The target is a helix-turn-helix type 11 domain-containing protein from Bacteroidota.

Target sequence: MDELKPLDIAHRFIRRLHCESTGTRGELARHLGITPAWVNTYKNKIEELYKVNIQYCRKRETYFVSEDDRKKLPPPYLE

Starting binder: QSLSAEDLAFLERALRYFGSLAPLLVYINPEAADRVVERMRRIVERNPNLSPRLRRNFERFYREYLRIKRERA

Folding the sequences together gives this model.
């Protein structure tokens, strides 16, 4: 069992938020290898921890954060 | 004991993620966080010659982990 898998999933979610390229909840779930319900769980935990509001744009089919909230997130790539 | 390539890879992967992401693992899966921290602690404990950078990164991570565990207790 890979105990670091939840971090990999969260990092990939956050990276896609920075790029505004998540897709719909179902598409993101498939990309991350988790259920759509778990996408909501990761979303809520990211919002709670980093004090951000993750919004959804129906026209662009992506989750996103405001420019101000983006600065509160971990960087999209590890240093 | 010498530091195996597997132990080093695990420690570096965990510390890379545990920089800005460390609190998130405790929020998402506290049992996994506990297992990861214990594994890291054993690696650090068994390897007194660990690089100062890796040891310092682990100590920083461990303090943050304990802080979050107290806040959620």

All structures and binding outcomes here are computed, not measured.

In the binder, Arg13 (first helix) touches target Leu4 and forms a salt bridge with Asp8, while Ile28 (second helix) lies against target Tyr42 and Lys45. True or false: p.Arg13Leu + p.Ile28Leu is predicted to favor binding relative to the parent sequence, the best design so far?

Result: False; it is predicted to disfavor binding. The mutant has no reliable modelled placement. Leucine cannot form a salt bridge, but either replacement could be responsible.

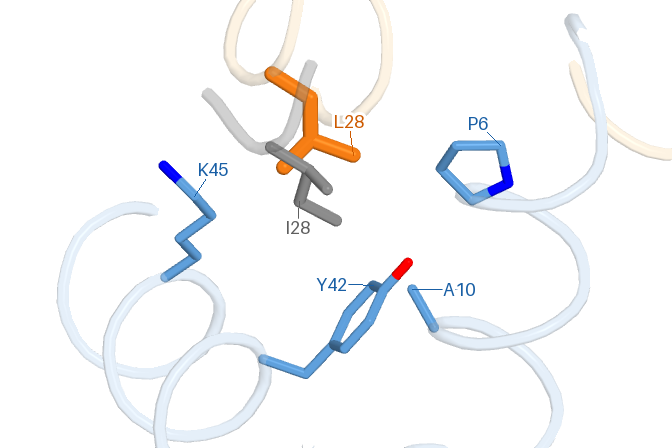
The p.Ile28Leu site with target Pro6, Ala10, Tyr42 and Lys45; close-ups show old side chains in gray, new ones in orange and target residues in blue. Each close-up shows one of several predicted models, with close polar atoms joined by dashes; the text follows the consensus of the predictions, so the two can differ.

Binder Val36, in the third helix, touches target Glu3 and Leu4. Does p.Ile28Leu + p.Val36Asp, which also revisits the contact with target Tyr42 and Lys45, make the binder less sticky?

Result: Yes, predicted stickiness falls, and the placement is again uncertain. Aspartate may repel target Glu3, though the shared Leu28 is also a suspect.

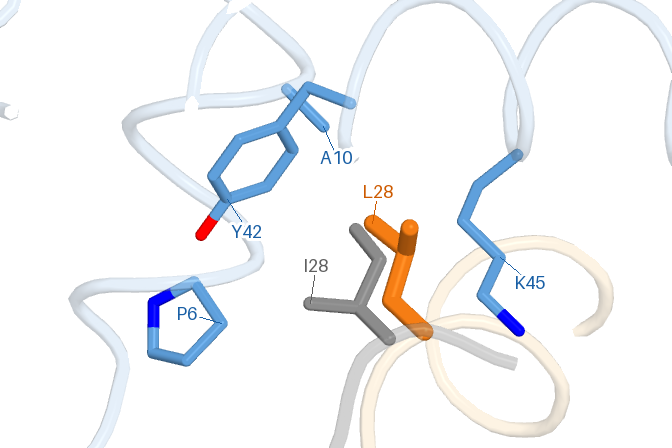
The p.Ile28Leu site with target Tyr42 and Lys45.

Binder Tyr27, in the second helix, meets target Glu48 and Leu49; Pro30, in the third, has no lasting contact. How does p.Tyr27Leu + p.Pro30Ala affect recognition?

Result: Predicted recognition improves, and this becomes the parent sequence. Leu27 touches target Lys45 and Leu49, Ala30 stays clear, and binder Ala32 reaches target Glu3. Leucine may fit these side chains more snugly, or alanine may ease the backbone.

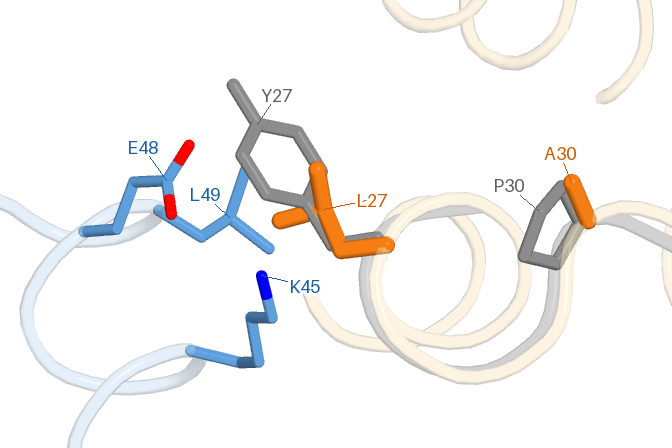
p.Tyr27Leu + p.Pro30Ala with target Lys45, Glu48 and Leu49.

Binder Ala9, in the first helix, has no steady contact with the target. True or false: p.Ala9Arg would favor binding?

Result: False; it is predicted to disfavor binding. Arginine makes no steady contact either, so the contacts leave this unexplained.

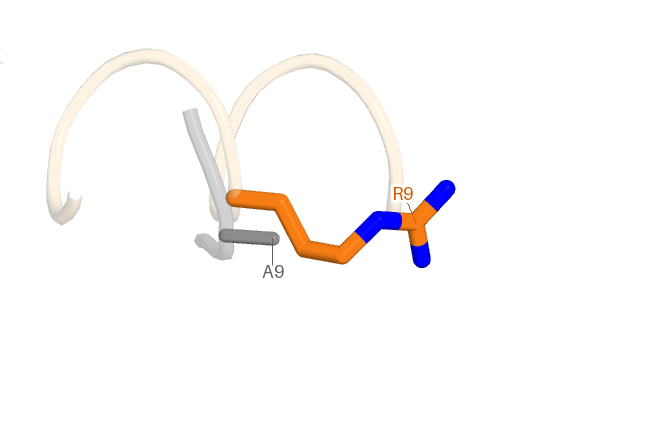
p.Ala9Arg, with no target residue close enough to draw.

Binder Ile28 still rests against target Tyr42 and Lys45. Is the binder less sticky with p.Ile28Val?

Result: Yes, far less sticky in the prediction, with no dependable placement. Valine is just one carbon smaller, suggesting that the site needs isoleucine's exact shape.

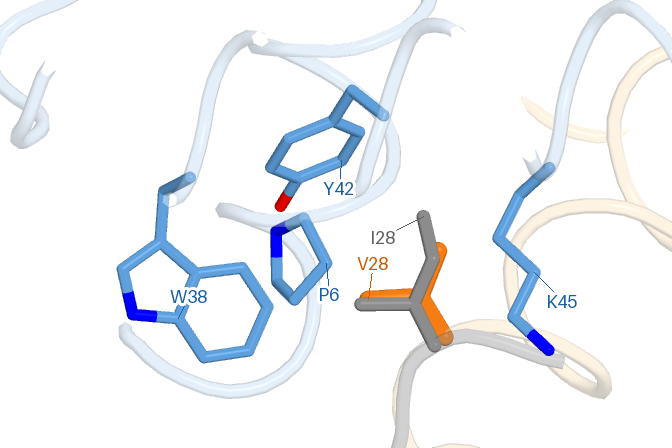
p.Ile28Val with target Pro6, Trp38, Tyr42 and Lys45.

In the binder's second helix, Gly19 has no lasting contact, while Leu21 touches target His11, Pro74 and Leu78. What does p.Gly19Pro + p.Leu21Tyr do to recognition?

Result: Predicted recognition improves greatly, and both replacements are kept. Tyr21 retains those neighbors, adds target Ile14 and hydrogen-bonds to the backbone of Pro75. Its ring probably fills the space better, although Pro19, still out of contact, may help by stiffening the helix's start.

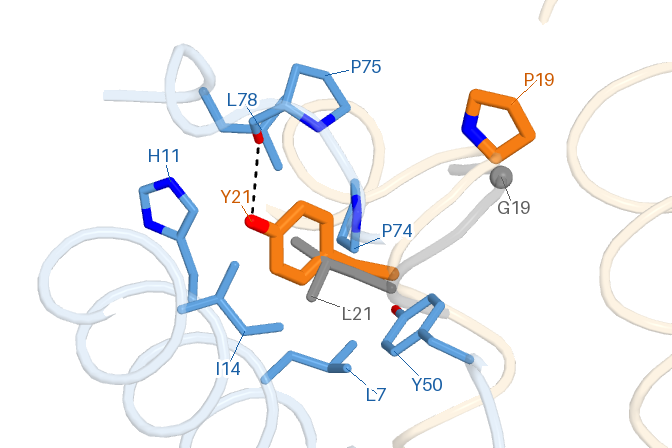
p.Gly19Pro + p.Leu21Tyr with target His11, Ile14, Pro74, Pro75 and Leu78.

True or false: p.Ile28Tyr, at the binder position facing target Tyr42 and Lys45, would favor binding?

Result: False; it is predicted to disfavor binding strongly. Tyr28 touches target Pro6 instead, and binder Leu24 loses target Lys45 and Ile46. The ring seems too bulky for isoleucine's niche.

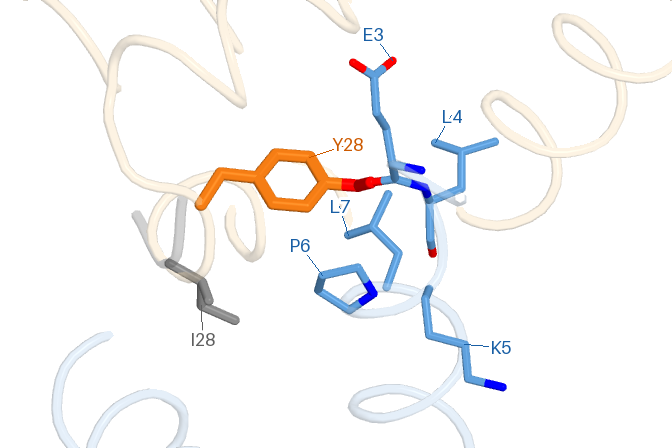
p.Ile28Tyr with target Glu3 to Leu7, the old binder laid onto the new pose.

Gln1, at the binder's tip, makes no steady contact. Does p.Gln1Asn leave the binder less sticky?

Result: No, it is predicted to be about equally sticky, and the parent sequence stays. Asn1 also remains clear of the target. A distant salt bridge appears between binder Arg72 and target Glu48, without evident benefit.

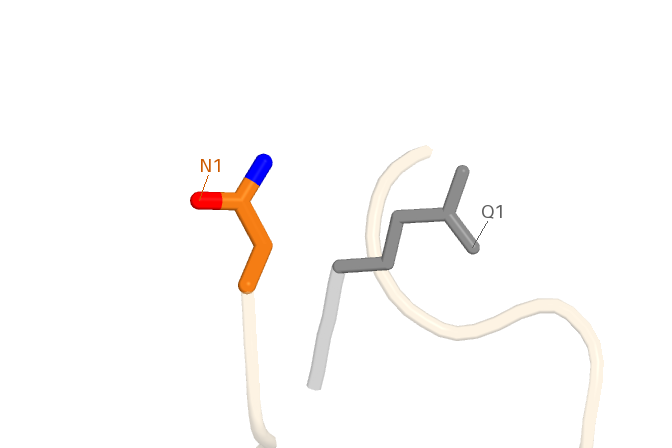
p.Gln1Asn, with no target residue near enough to show.

Binder Ala14 (first helix) touches target Leu4, and Ala32 (third helix) touches target Glu3. How does recognition respond to p.Ala14Glu + p.Ala32Phe?

Result: Predicted recognition suffers badly, and the complex cannot be modelled with confidence. Either larger side chain could crowd the target's N-terminal end.

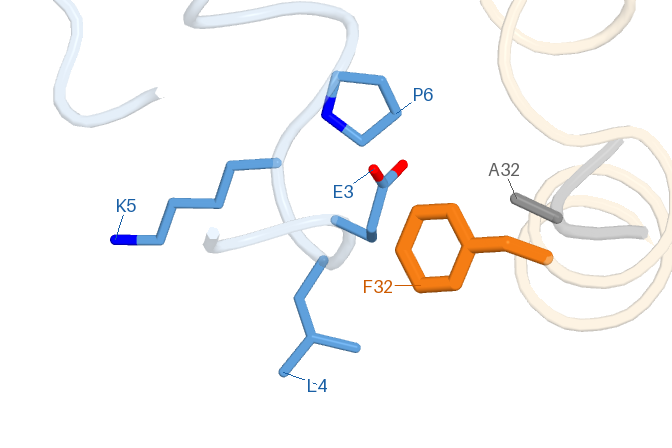
The p.Ala32Phe site with target Glu3, Leu4, Lys5 and Pro6.

Binder Ala9 now grazes target Met1, and Ile28 meets target Tyr42 and Lys45. True or false: p.Ala9Tyr + p.Ile28Arg would favor binding?

Result: False; predicted binding is much poorer, with no trustworthy placement. Arginine beside target Lys45 could bring repulsion as well as a poor fit, but Tyr9 may share the blame.

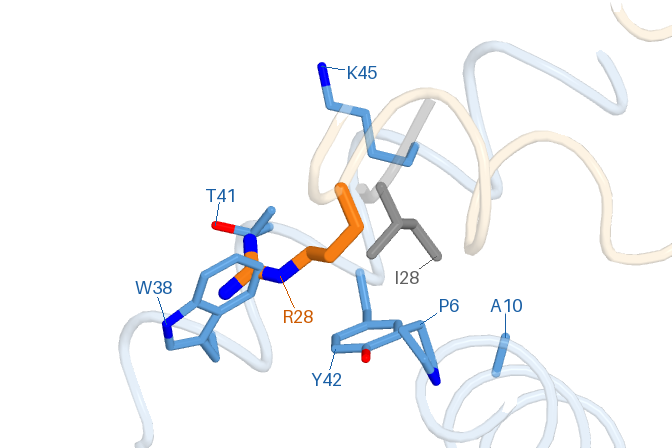
The p.Ile28Arg site with target Trp38, Tyr42 and Lys45, the mutant laid onto the earlier design's pose.

Binder Leu25, in the second helix, covers target Pro6 and Leu7. Does p.Leu25Ile reduce stickiness?

Result: Yes, predicted stickiness drops sharply. Ile25 keeps only target Leu7, and binder Ala32 and Arg35 no longer nestle against target Glu3. Branching closer to the backbone probably spoils the fit.

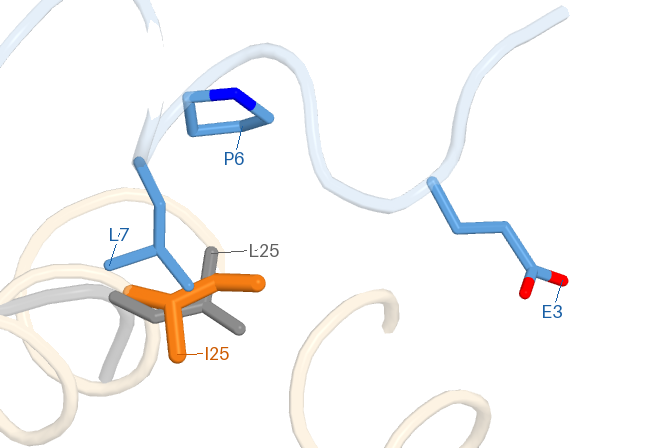
p.Leu25Ile with target Glu3, Pro6 and Leu7.

Binder Ser20, in the second helix, touches target Pro74 and makes a backbone hydrogen bond to Tyr50. Binder Tyr21 contacts target His11, Ile14, Pro74, Pro75 and Leu78. How does p.Ser20Ile + p.Tyr21Val affect recognition?

Result: Predicted recognition suffers greatly. Ile20 keeps serine's contacts and adds target Leu78, but Val21 touches only target Leu7, Ala10 and His11. Valine is probably too short to reach the target's C-terminal loop, though Ile20 may also hurt.

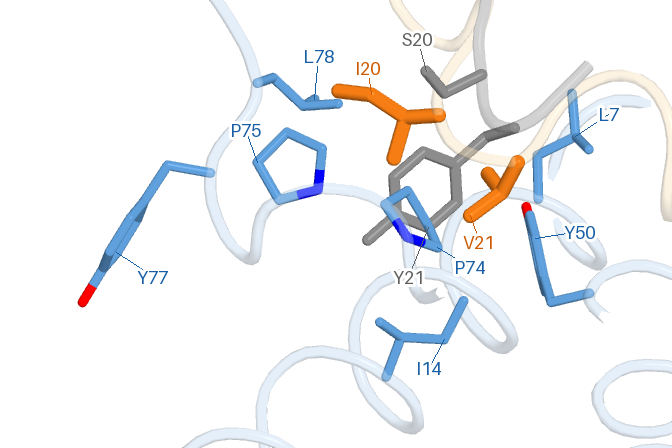
p.Ser20Ile + p.Tyr21Val with target Ile14, Tyr50, Pro74, Pro75 and Leu78.

Binder Pro23, in the second helix, sits against target Leu49. True or false: p.Pro23Ala would favor binding?

Result: True; it is predicted to favor binding strongly and joins the parent sequence. Ala23 still touches target Leu49. Binder Arg16 gains target Leu78 and a backbone hydrogen bond with Glu79, and binder Tyr17 gains target His11. The backbone hydrogen bonds involving binder Ser20 and target Tyr50, and binder Tyr21 and target Pro75, disappear. Removing proline may let the helix settle into a better overall fit.

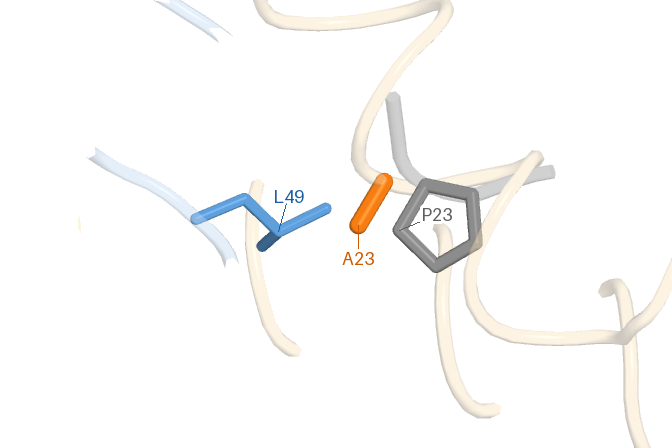
p.Pro23Ala with target Leu49.

Binder Tyr17, in a loop, touches target Leu7, Asp8, His11 and Leu78 and hydrogen-bonds to Asp8's backbone. Is the p.Tyr17Ile mutant less sticky?

Result: Yes, it is predicted to be much less sticky. Ile17 retains only target Leu7, probably because it lacks both the broad ring and the hydroxyl.

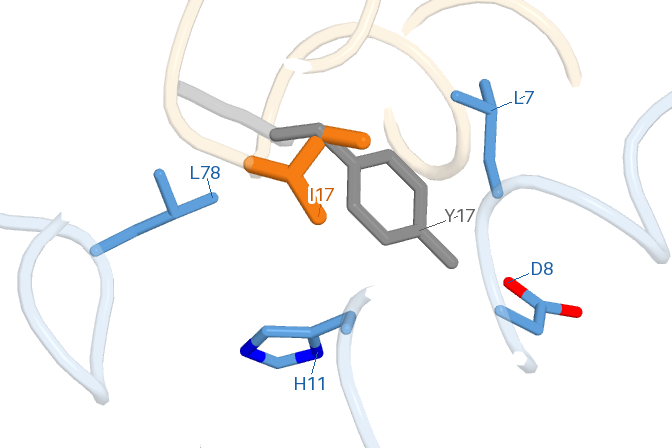
p.Tyr17Ile with target Leu7, Asp8, His11 and Leu78.

Binder Ala23 touches target Leu49. What happens to recognition with p.Ala23Phe?

Result: Predicted recognition suffers severely. Phe23 reaches no new partner, while binder Arg13 loses a salt bridge to target Asp2 and binder Asn57 loses a hydrogen bond to target Glu79. With alanine ahead of both proline and phenylalanine, a small, helix-friendly residue seems to suit this spot.

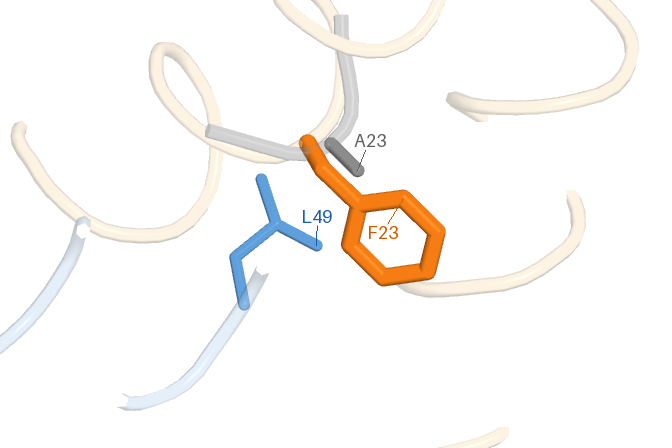
p.Ala23Phe with target Leu49.

Binder Arg13 pairs with target Asp2 and touches Leu4; binder Arg53, in the fourth helix, pairs with target Glu79. True or false: p.Arg13Leu + p.Arg53Met would favor binding?

Result: False; predicted binding is far weaker. Leu13 keeps target Leu4, but Met53 makes no lasting contact. Losing the salt bridges at both acidic ends of the target is the likely cost, though their shares cannot be separated.

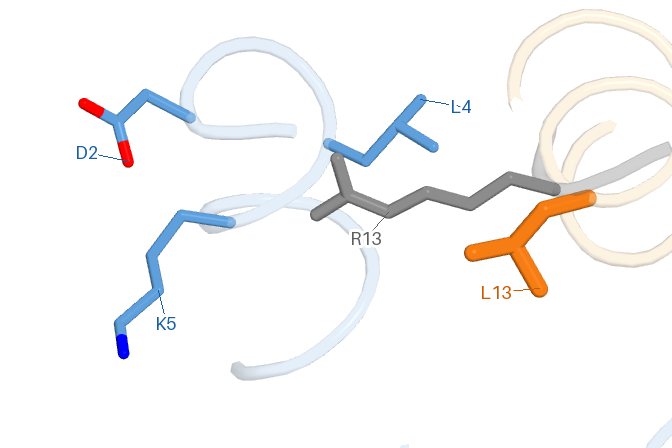
The p.Arg13Leu site with target Asp2, Leu4 and Lys5.

Binder Leu15, in the first helix, only brushes target Glu79. Does p.Leu15Lys make the binder less sticky?

Result: Yes, predicted stickiness declines. Lys15 finds no steady partner, binder Phe18 loses target Pro74 and Pro75, and binder Arg16 loses its hydrogen bond with target Glu79. Leucine may help hold this stretch of the binder in shape.

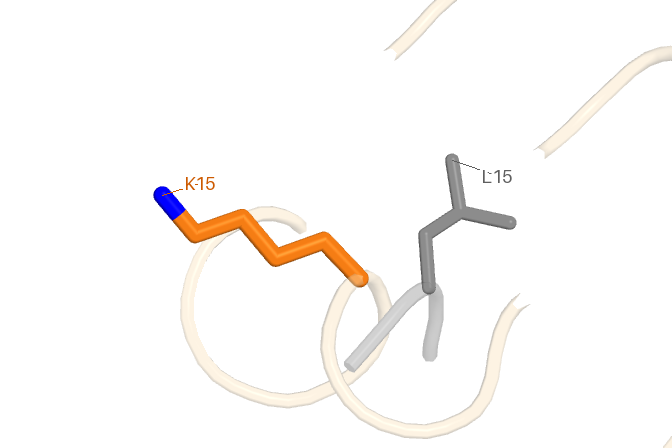
p.Leu15Lys, with no target residue within drawing range.

Binder Ala14 lies against target Leu4. How does p.Ala14Met change recognition?

Result: Predicted recognition suffers greatly. Met14 adds target Leu7, but binder Val36 loses target Leu4, and the hydrogen bonds from binder Arg16 and Asn57 to target Glu79 vanish. The longer side chain may wedge the partners apart.

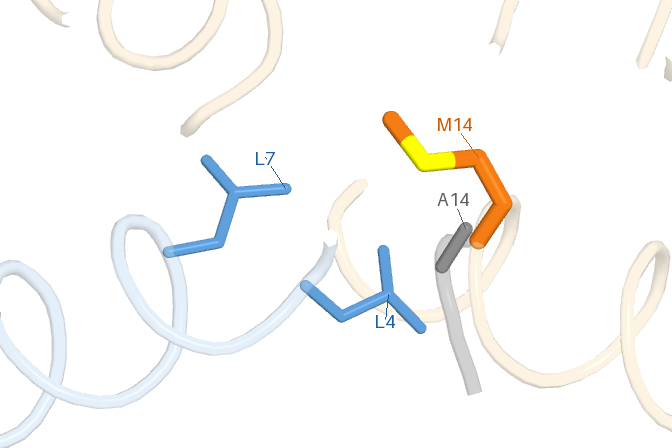
p.Ala14Met with target Leu4 and Leu7.

The best design carries p.Gly19Pro + p.Leu21Tyr + p.Pro23Ala + p.Tyr27Leu + p.Pro30Ala. It is predicted to bind far better than the start, with a confidently modelled interface.

Final binder: QSLSAEDLAFLERALRYFPSYAALLVLINAEAADRVVERMRRIVERNPNLSPRLRRNFERFYREYLRIKRERA

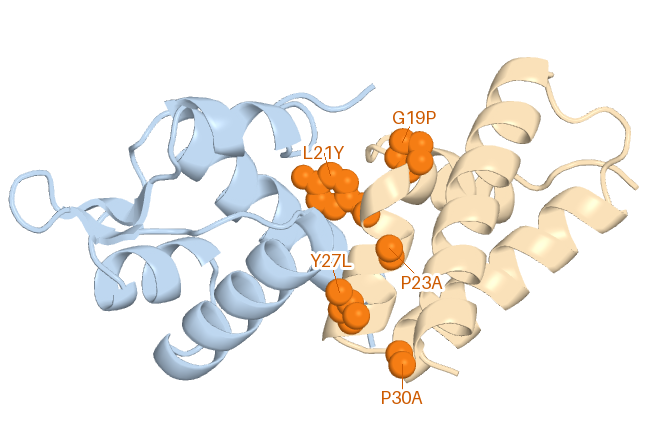
The final complex, with the target pale blue, the binder pale orange and the changed side chains as orange spheres.

The predictions favor a closely fitted, hydrophobic second helix on the binder: Leu24 against target Ala10, Lys45, Ile46 and Leu49, Leu25 over target Pro6 and Leu7, Leu27 along target Lys45, Glu48 and Leu49, and Ile28 against target Tyr42 and Lys45. They favor tyrosines at binder positions 17 and 21 around target Leu7 and His11, and small alanines at 14 and 23, facing target Leu4 and Leu49. At the edges, they favor keeping binder Arg13 and Arg53 opposite target Asp2 and Glu79, and leucine at position 15.

They argue against bulk at binder positions 14 and 23, small branched substitutes for the tyrosines, and even conservative swaps at 25 and 28, where shape appears to matter as much as hydrophobicity.